# Antibody Fv variants against an ABM domain-containing protein

The site on this ABM domain-containing protein mixes small nonpolar side chains, mostly alanine, proline and valine, with charged arginines and carboxylates. A binder has to cover the nonpolar surface while leaving each charge a partner or access to water. Every structure and effect on binding described here comes from prediction, and none from measurement.

Target sequence: MEEHFVWVTTRRIRPGTLEDFEKAWRPAIRPQGMHRALAYWSEDGQEITGVSFWDSKEACESWRASEPEAQRRAAMAPYIVEERDGFYRGRELVIPGGSPG

Starting Fv: VH: QVQLVQSGAEVKKPGSSVKVSCKASGYTSPLAEYSWVRQAPGQGLEWIGGINVFTDKTNYNAKFQGRVTITVDKSTTTAYMELSSLRSEDTAVYFCARIDYYTGKRGMDVWGQGTTVTVSS VL: DIQMTQSPSSLSASVGDRVTITCKASQSIYKLLAWYQQKPGKAPKFLIYAASKRASGVPDRFSGSGSGTDFTLTISSLQPEDFATYFCQQDYWMRATFGQGTKLEIK

Backbone model:
């Protein structure tokens, strides 16, 4: 199990702007060093959580400092009410199980 | 430094249209909005509408929906507001203002000097 | 349709006074509220954003607070140049709304 660096974002958006936000949210280019990204929406569609998995902290920090990311953040900005970031280290939880049948 | 320079004063008859320009000079971000706000004599500020330069999407105050058109010419960095079917109640100073999403300071941080529109018979 | 209601509509004060102006939103706008200052014959000046953050060049005597529906602008020690009309403006709904204004006059 390989340890990876995780960047989590949580954003509340203005009512009625989900489609516009989603268009702005997608990166224009593939971030170097990001190998997985997941998106979650709250049941009311007003909060969006993004989870991205990175080869290293340095790769994530390099992307976060890039011009494409700055433009992406500015494009999302009209729709955002509140946002926060979290940074984690993690690995896959191996859960014992499965019985032959 | 961004400056917003608006077109000059207008005197109009009821039923006509007016188109006010707002030229941005200096640094301009493509990730901005231009808003139009008016102020009748002795009254407060009334938001008319705005346009997001990046998406070309407009939002209008429902009071003006159907009579106002806001556009931007990206090649000249000029925003326009056209108000039709003018009435005497439309007599006001019309301001343009910018919101620059790139800076993260979410508000109308730069304002034009205002354009006086007088509607009289 | 968000209504923004300011109190008081006018206020007389002396240089050096502490002044508080309130703004109420008809529905929650979280912290998405701005304050503007306007002097006669001039365009409004950007003062506070996000309820409490000062715009560039705004003196420390100006402060904002609040969230949800109730917001305040405070001037801790009034200066001669602060006599003006103050407007709050919601930035939560995609269609901006201004309060009716509070005129601050010299006593």

Numbering is sequential along each chain, without an antibody numbering scheme. Binder residues are marked heavy or light, and unmarked residues belong to the target. Each variant is made from, and compared with, the parent, meaning the best design so far.

1. Heavy F54L and light M94F change a CDR-H2 ring lying against Ala75 and a CDR-L3 methionine touching Arg14, Thr17 and Tyr79. The variant is superior by the score and becomes the parent. Heavy Leu54 only grazes Ala75, while light Phe94 keeps Arg14 and Thr17. Heavy Tyr101 and heavy Tyr102 gain packing against Ala74, the latter also against Glu67, so the pair may help by letting CDR-H3 settle closer.

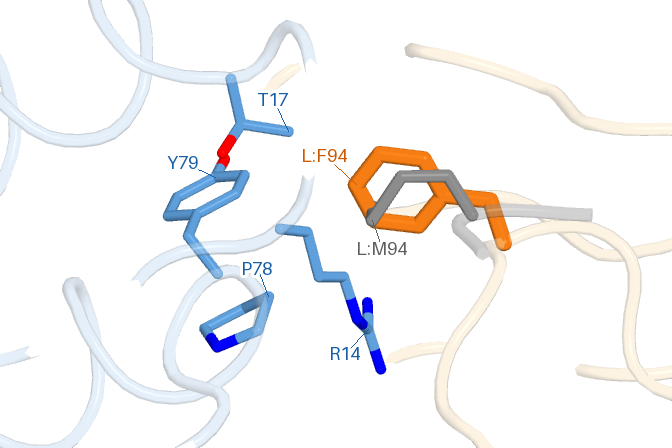
Light M94F is shown with Arg14, Thr17 and Tyr79, the old side chain in gray, the new in orange and target residues in blue. Only one of the repeated predictions is pictured each time, with dashes for its possible hydrogen bonds; only those that persist from model to model count as bonds in the text.

2. Light Y30Q/W93M replaces two aromatics: light Tyr30 in CDR-L1 covers Arg12, Val81 and Glu82, and light Trp93 in CDR-L3 rests on Pro15. The pair is computed to be unfavorable. Light Met93 still reaches Pro15, but light Gln30 retains only Val81. Reduced coverage of the target's strands may outweigh a new hydrogen bond from heavy Arg106 to the Pro78 backbone.

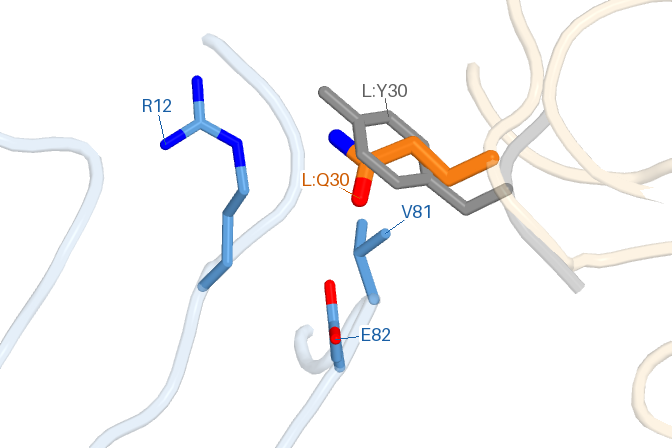
Light Y30Q is shown with Arg12, Val81 and Glu82.

3. Heavy Y102N shortens a CDR-H3 residue that hydrogen-bonds to Glu67 and lies along Glu67, Ala70 and Ala74, while light Y30W enlarges the ring over Arg12, Val81 and Glu82. By the score, this variant is far inferior. It has no reliable modelled placement, so lost helix packing and crowding at the strands are only possible explanations.

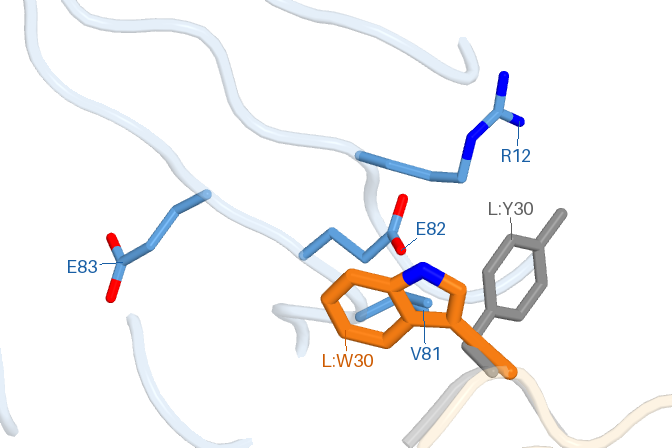
Light Y30W, laid onto the parent's pose, appears with Arg12, Val81 and Glu82.

4. Heavy R106E reverses a CDR-H3 charge close to Arg14, at a residue that hydrogen-bonds to the Ile80 backbone. Light Y30G removes the ring covering the strands. The result is computed to be strongly unfavorable, and the complex is too uncertain to inspect. Glutamate could ease repulsion from Arg14, but its side chain cannot donate a hydrogen bond, and glycine offers little packing surface.

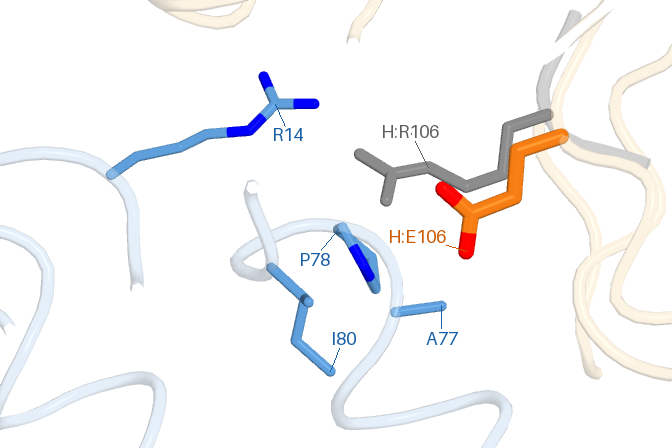
Heavy R106E is drawn with Arg14, Ala77, Pro78 and Ile80.

5. Light D91S/Y92L alters two CDR-L3 residues that form backbone hydrogen bonds with Arg14. The aspartate also makes a salt bridge to it, and the tyrosine touches Pro15 and Val81. This variant is inferior by the score. Both backbone bonds and the Val81 contact survive, which points to the missing salt bridge, the missing Pro15 packing or both.

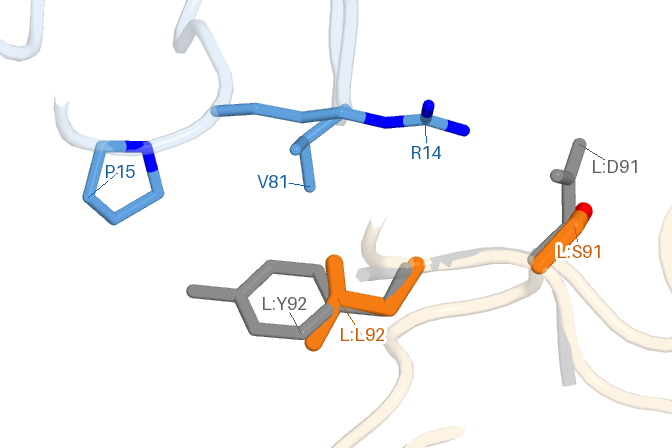
Light D91S/Y92L is shown with Arg14, Pro15 and Val81.

6. Heavy K57R changes the CDR-H2 salt-bridge partner of Asp20, and light Y92N replaces the ring on Pro15 and Val81. Together they are computed to be highly unfavorable. No dependable pose emerges. Since arginine preserves the charge, the likelier cause is a small polar amide facing nonpolar surface.

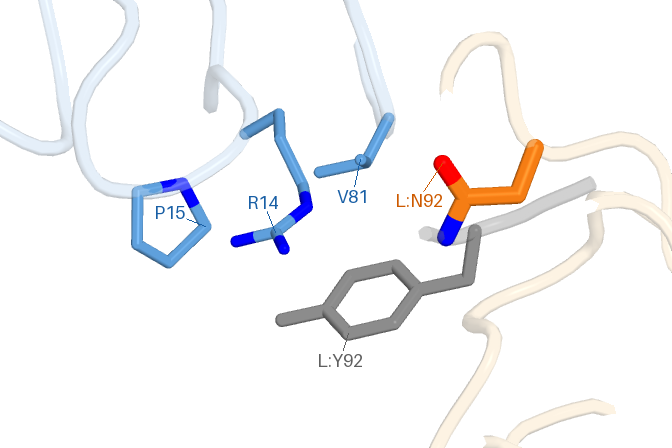
Light Y92N appears with Arg14, Pro15 and Val81.

7. Heavy K57I/Y102P/R106F exchanges the residues bonded to Asp20, Glu67 and the Ile80 backbone, respectively. The variant is far inferior by the score, and its contacts cannot be assigned. None of the new side chains can make those polar bonds, and proline may also distort CDR-H3 by restricting its backbone.

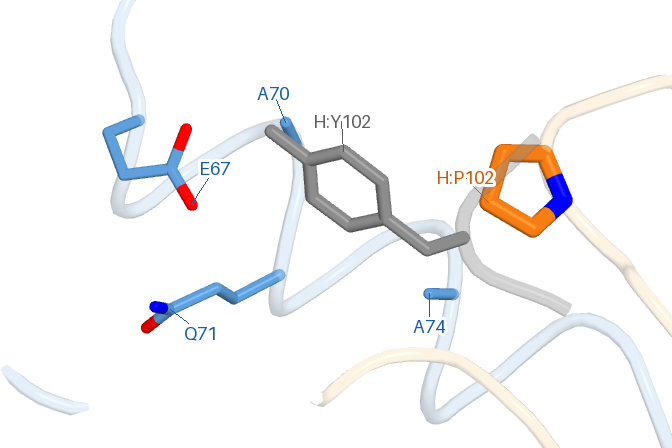
Heavy Y102P is drawn with Glu67, Ala70 and Ala74.

8. Heavy R106E with light D91L/Y92L changes the surroundings of Arg14: the neighboring positive charge, the salt-bridging aspartate and the ring on Pro15 and Val81. The computed effect is strongly unfavorable. There is no trustworthy structure, but a carboxylate on the heavy chain apparently cannot make up for what the three original side chains supply.

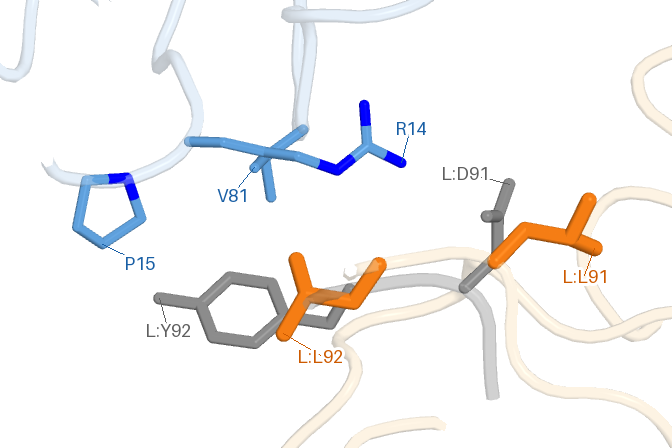
Light D91L/Y92L is shown with Arg14, Pro15 and Val81.

9. Light Y92N/W93V replaces both rings that touch Pro15, the first of which also meets Val81. Against the parent, it is far inferior by the score. The Fv cannot be placed with confidence. Aromatic faces pack well against proline, so removing both plausibly leaves this target loop poorly covered.

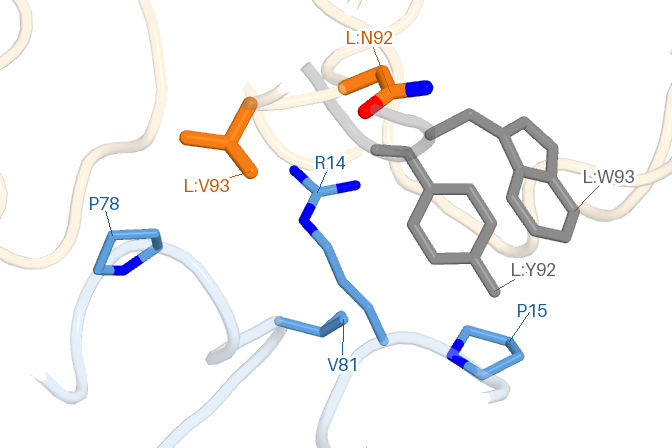
Light Y92N/W93V appears with Arg14, Pro15 and Val81.

10. Heavy L31Y/K57I/R106F changes a CDR-H1 leucine on Gln71, Ala74 and Ala75, along with the partners of Asp20 and the Ile80 backbone. The score is about level, and the parent stays. Heavy Tyr31 keeps the leucine's contacts, heavy Ile57 brushes Asp20 and Tyr79, and heavy Phe106 rests on Ala77. New packing may offset the lost polar bonds. Variant 7 shares heavy K57I/R106F, so suspicion there falls on the proline, although heavy Tyr31 could be compensating here.

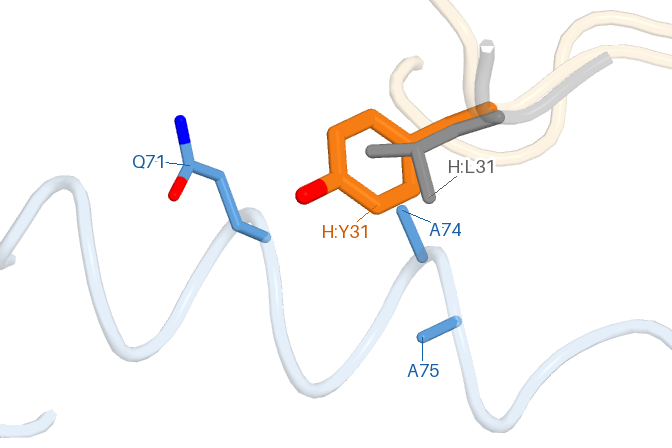
Heavy L31Y is drawn with Gln71, Ala74 and Ala75.

11. Heavy Y101R with light Y92G/F94L replaces three rings: the first, in CDR-H3, on Ala74, Ala77 and Pro78, the second on Pro15 and Val81, and the third on Arg14 and Thr17. The combination is computed to be very unfavorable. Its geometry is unresolved, though a charge against nonpolar helix surface and a gap over Pro15 could each be costly.

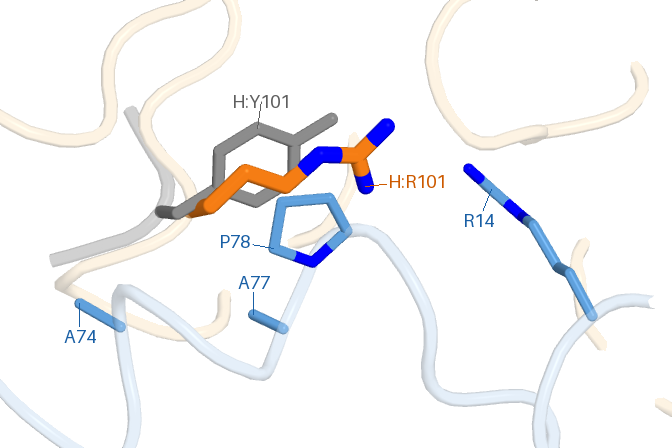
Heavy Y101R, laid onto the parent's pose, appears with Arg14, Ala74, Ala77 and Pro78.

12. Heavy L31F/Y102G enlarges the leucine on Gln71, Ala74 and Ala75 and removes the tyrosine side chain on Glu67, Ala70 and Ala74. This pair is computed to be favorable and is carried forward. Heavy Phe31 covers the same residues as leucine, while heavy Gly102 scarcely reaches Ala74. Heavy Tyr101 loses Ala74, and light Phe94 loses Thr17. The contacts do not explain the gain, although a broad phenyl ring may fit the alanines better.

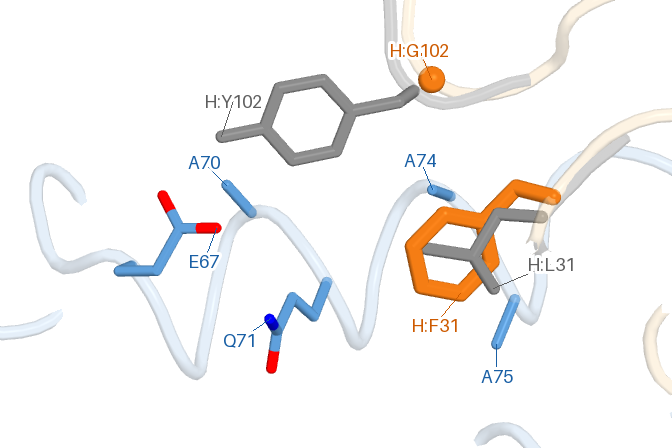
Heavy L31F/Y102G is shown with Glu67, Ala70, Gln71, Ala74 and Ala75.

13. Heavy Y101L swaps the ring on Ala77 and Pro78 for a branched side chain, and light F94E puts a charge at a position with no persistent contact in this parent. The variant is far inferior by the score. No reliable arrangement is predicted. Leucine may cover Pro78 less well, or glutamate may be poorly solvated near the interface.

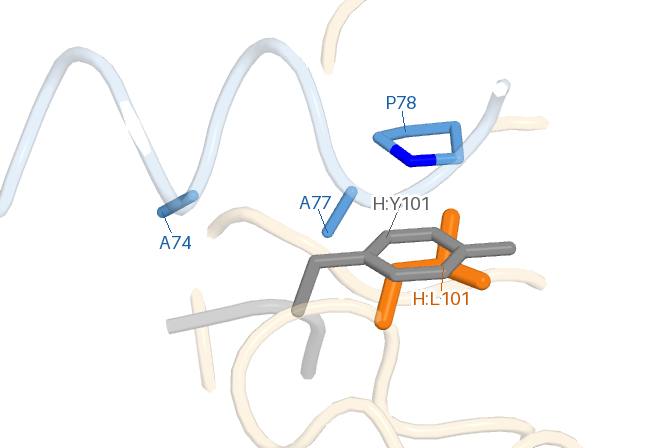
Heavy Y101L is drawn with Ala74, Ala77 and Pro78.

14. Heavy Y101M with light L32V/Y92M substitutes methionine for the tyrosine on Ala77 and Pro78 and for the one on Pro15 and Val81, and shortens a CDR-L1 leucine touching Val81. The outcome is computed to be strongly unfavorable, with no credible pose. All the replacements are nonpolar, which suggests that shape matters as well as hydrophobicity.

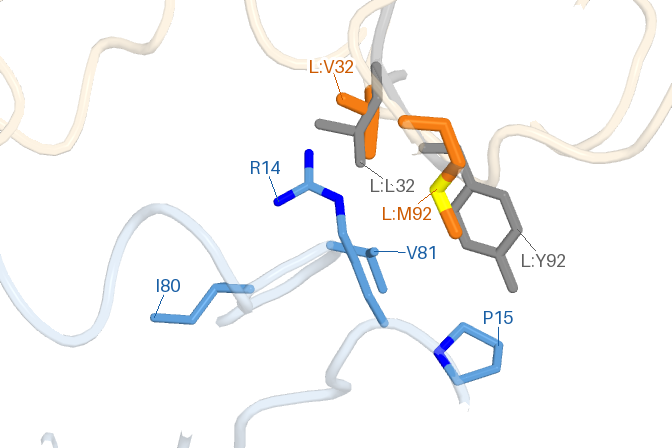
Light L32V/Y92M appears with Arg14, Pro15 and Val81.

15. Heavy P30I/G102Y with light W93T changes a CDR-H1 proline with no lasting target contact, the glycine grazing Ala74 and the tryptophan on Pro15. Superior by the score, this variant becomes the parent. Heavy Tyr102 regains its Glu67 hydrogen bond and helix packing, heavy Ile30 makes no steady contact, and light Thr93 just brushes Arg14. Light Phe94 now lies against Arg14, Thr17 and Tyr79. The restored tyrosine and a resettled CDR-L3 may both contribute.

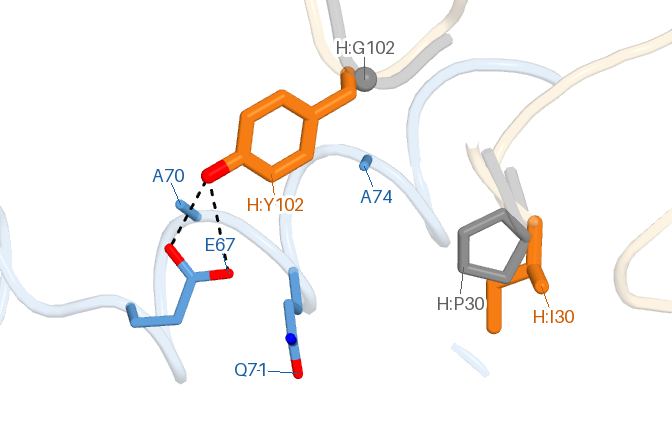
Heavy P30I/G102Y is shown with Glu67, Ala70, Gln71 and Ala74.

16. Heavy Y102G/R106G removes the tyrosine on Glu67, Ala70 and Ala74 and the arginine now bonded to the backbone of Ala77, Pro78 and Ile80. By the score, the variant is far inferior. Heavy Gly102 hardly meets Ala74, heavy Gly106 has no stable contact, and light Tyr30 loses Glu82. Variant 12 accommodates heavy Gly102, so the likely cost is the lost arginine or the added flexibility of two glycines in one loop.

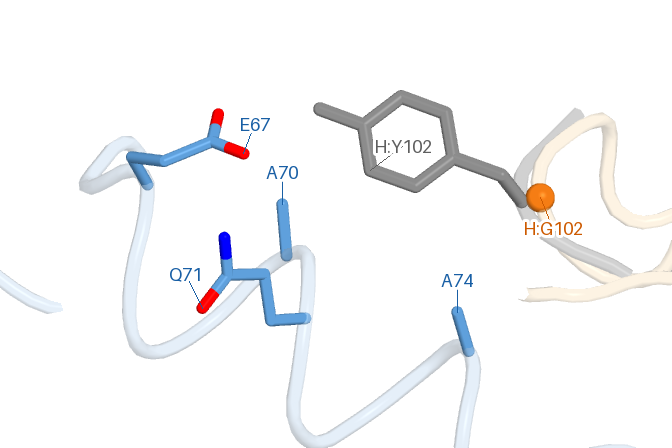
Heavy Y102G is drawn with Glu67, Ala70 and Ala74.

The best design is variant 15, which differs from the start by heavy P30I/L31F/F54L and light W93T/M94F. It is far superior to the start by the score, and its interface is predicted with moderate confidence.

Final Fv: VH: QVQLVQSGAEVKKPGSSVKVSCKASGYTSIFAEYSWVRQAPGQGLEWIGGINVLTDKTNYNAKFQGRVTITVDKSTTTAYMELSSLRSEDTAVYFCARIDYYTGKRGMDVWGQGTTVTVSS VL: DIQMTQSPSSLSASVGDRVTITCKASQSIYKLLAWYQQKPGKAPKFLIYAASKRASGVPDRFSGSGSGTDFTLTISSLQPEDFATYFCQQDYTFRATFGQGTKLEIK

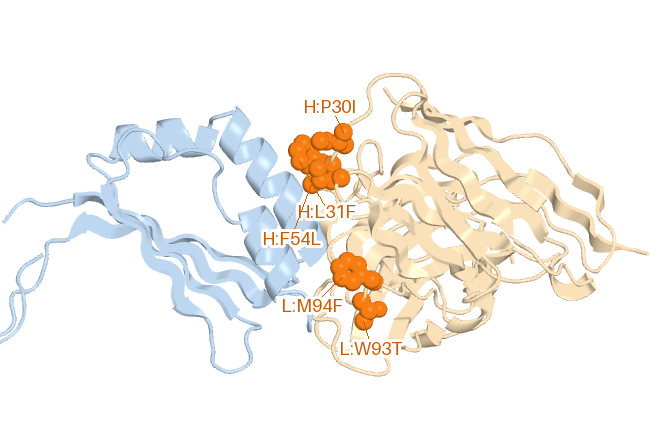
The final complex is shown with the target in pale blue, the binder in pale orange and side chains that differ from the start as orange spheres.

The predictions favor aromatic cover for this target's small nonpolar residues. Along the helices, that means heavy Phe31 on Gln71, Ala74 and Ala75, heavy Tyr101 on Ala77 and Pro78, and heavy Tyr102 on Ala70 and Ala74 with a hydrogen bond to Glu67. Across the strands and loops, it means light Tyr30 on Arg12, Val81 and Glu82, light Tyr92 on Pro15 and Val81, and light Phe94 on Arg14, Thr17 and Tyr79. Leucines at heavy 54 and light 32 complete the packing on Ala75 and Val81.

The favored polar partners are light Asp91 for Arg14, heavy Lys57 for Asp20 and heavy Arg106 for the backbone of Ala77, Pro78 and Ile80. Bulky nonpolar residues can replace the last two alongside heavy Tyr31, with no predicted gain. Light 93 does not need a ring, and heavy 102 tolerates glycine in one setting.

The combinations to avoid, by these predictions, are those that replace light Tyr30, light Asp91, light Tyr92 or heavy Tyr101, put proline at heavy 102, or put glutamate or glycine at heavy 106. Because every variant carries several mutations, each single-position preference remains an inference.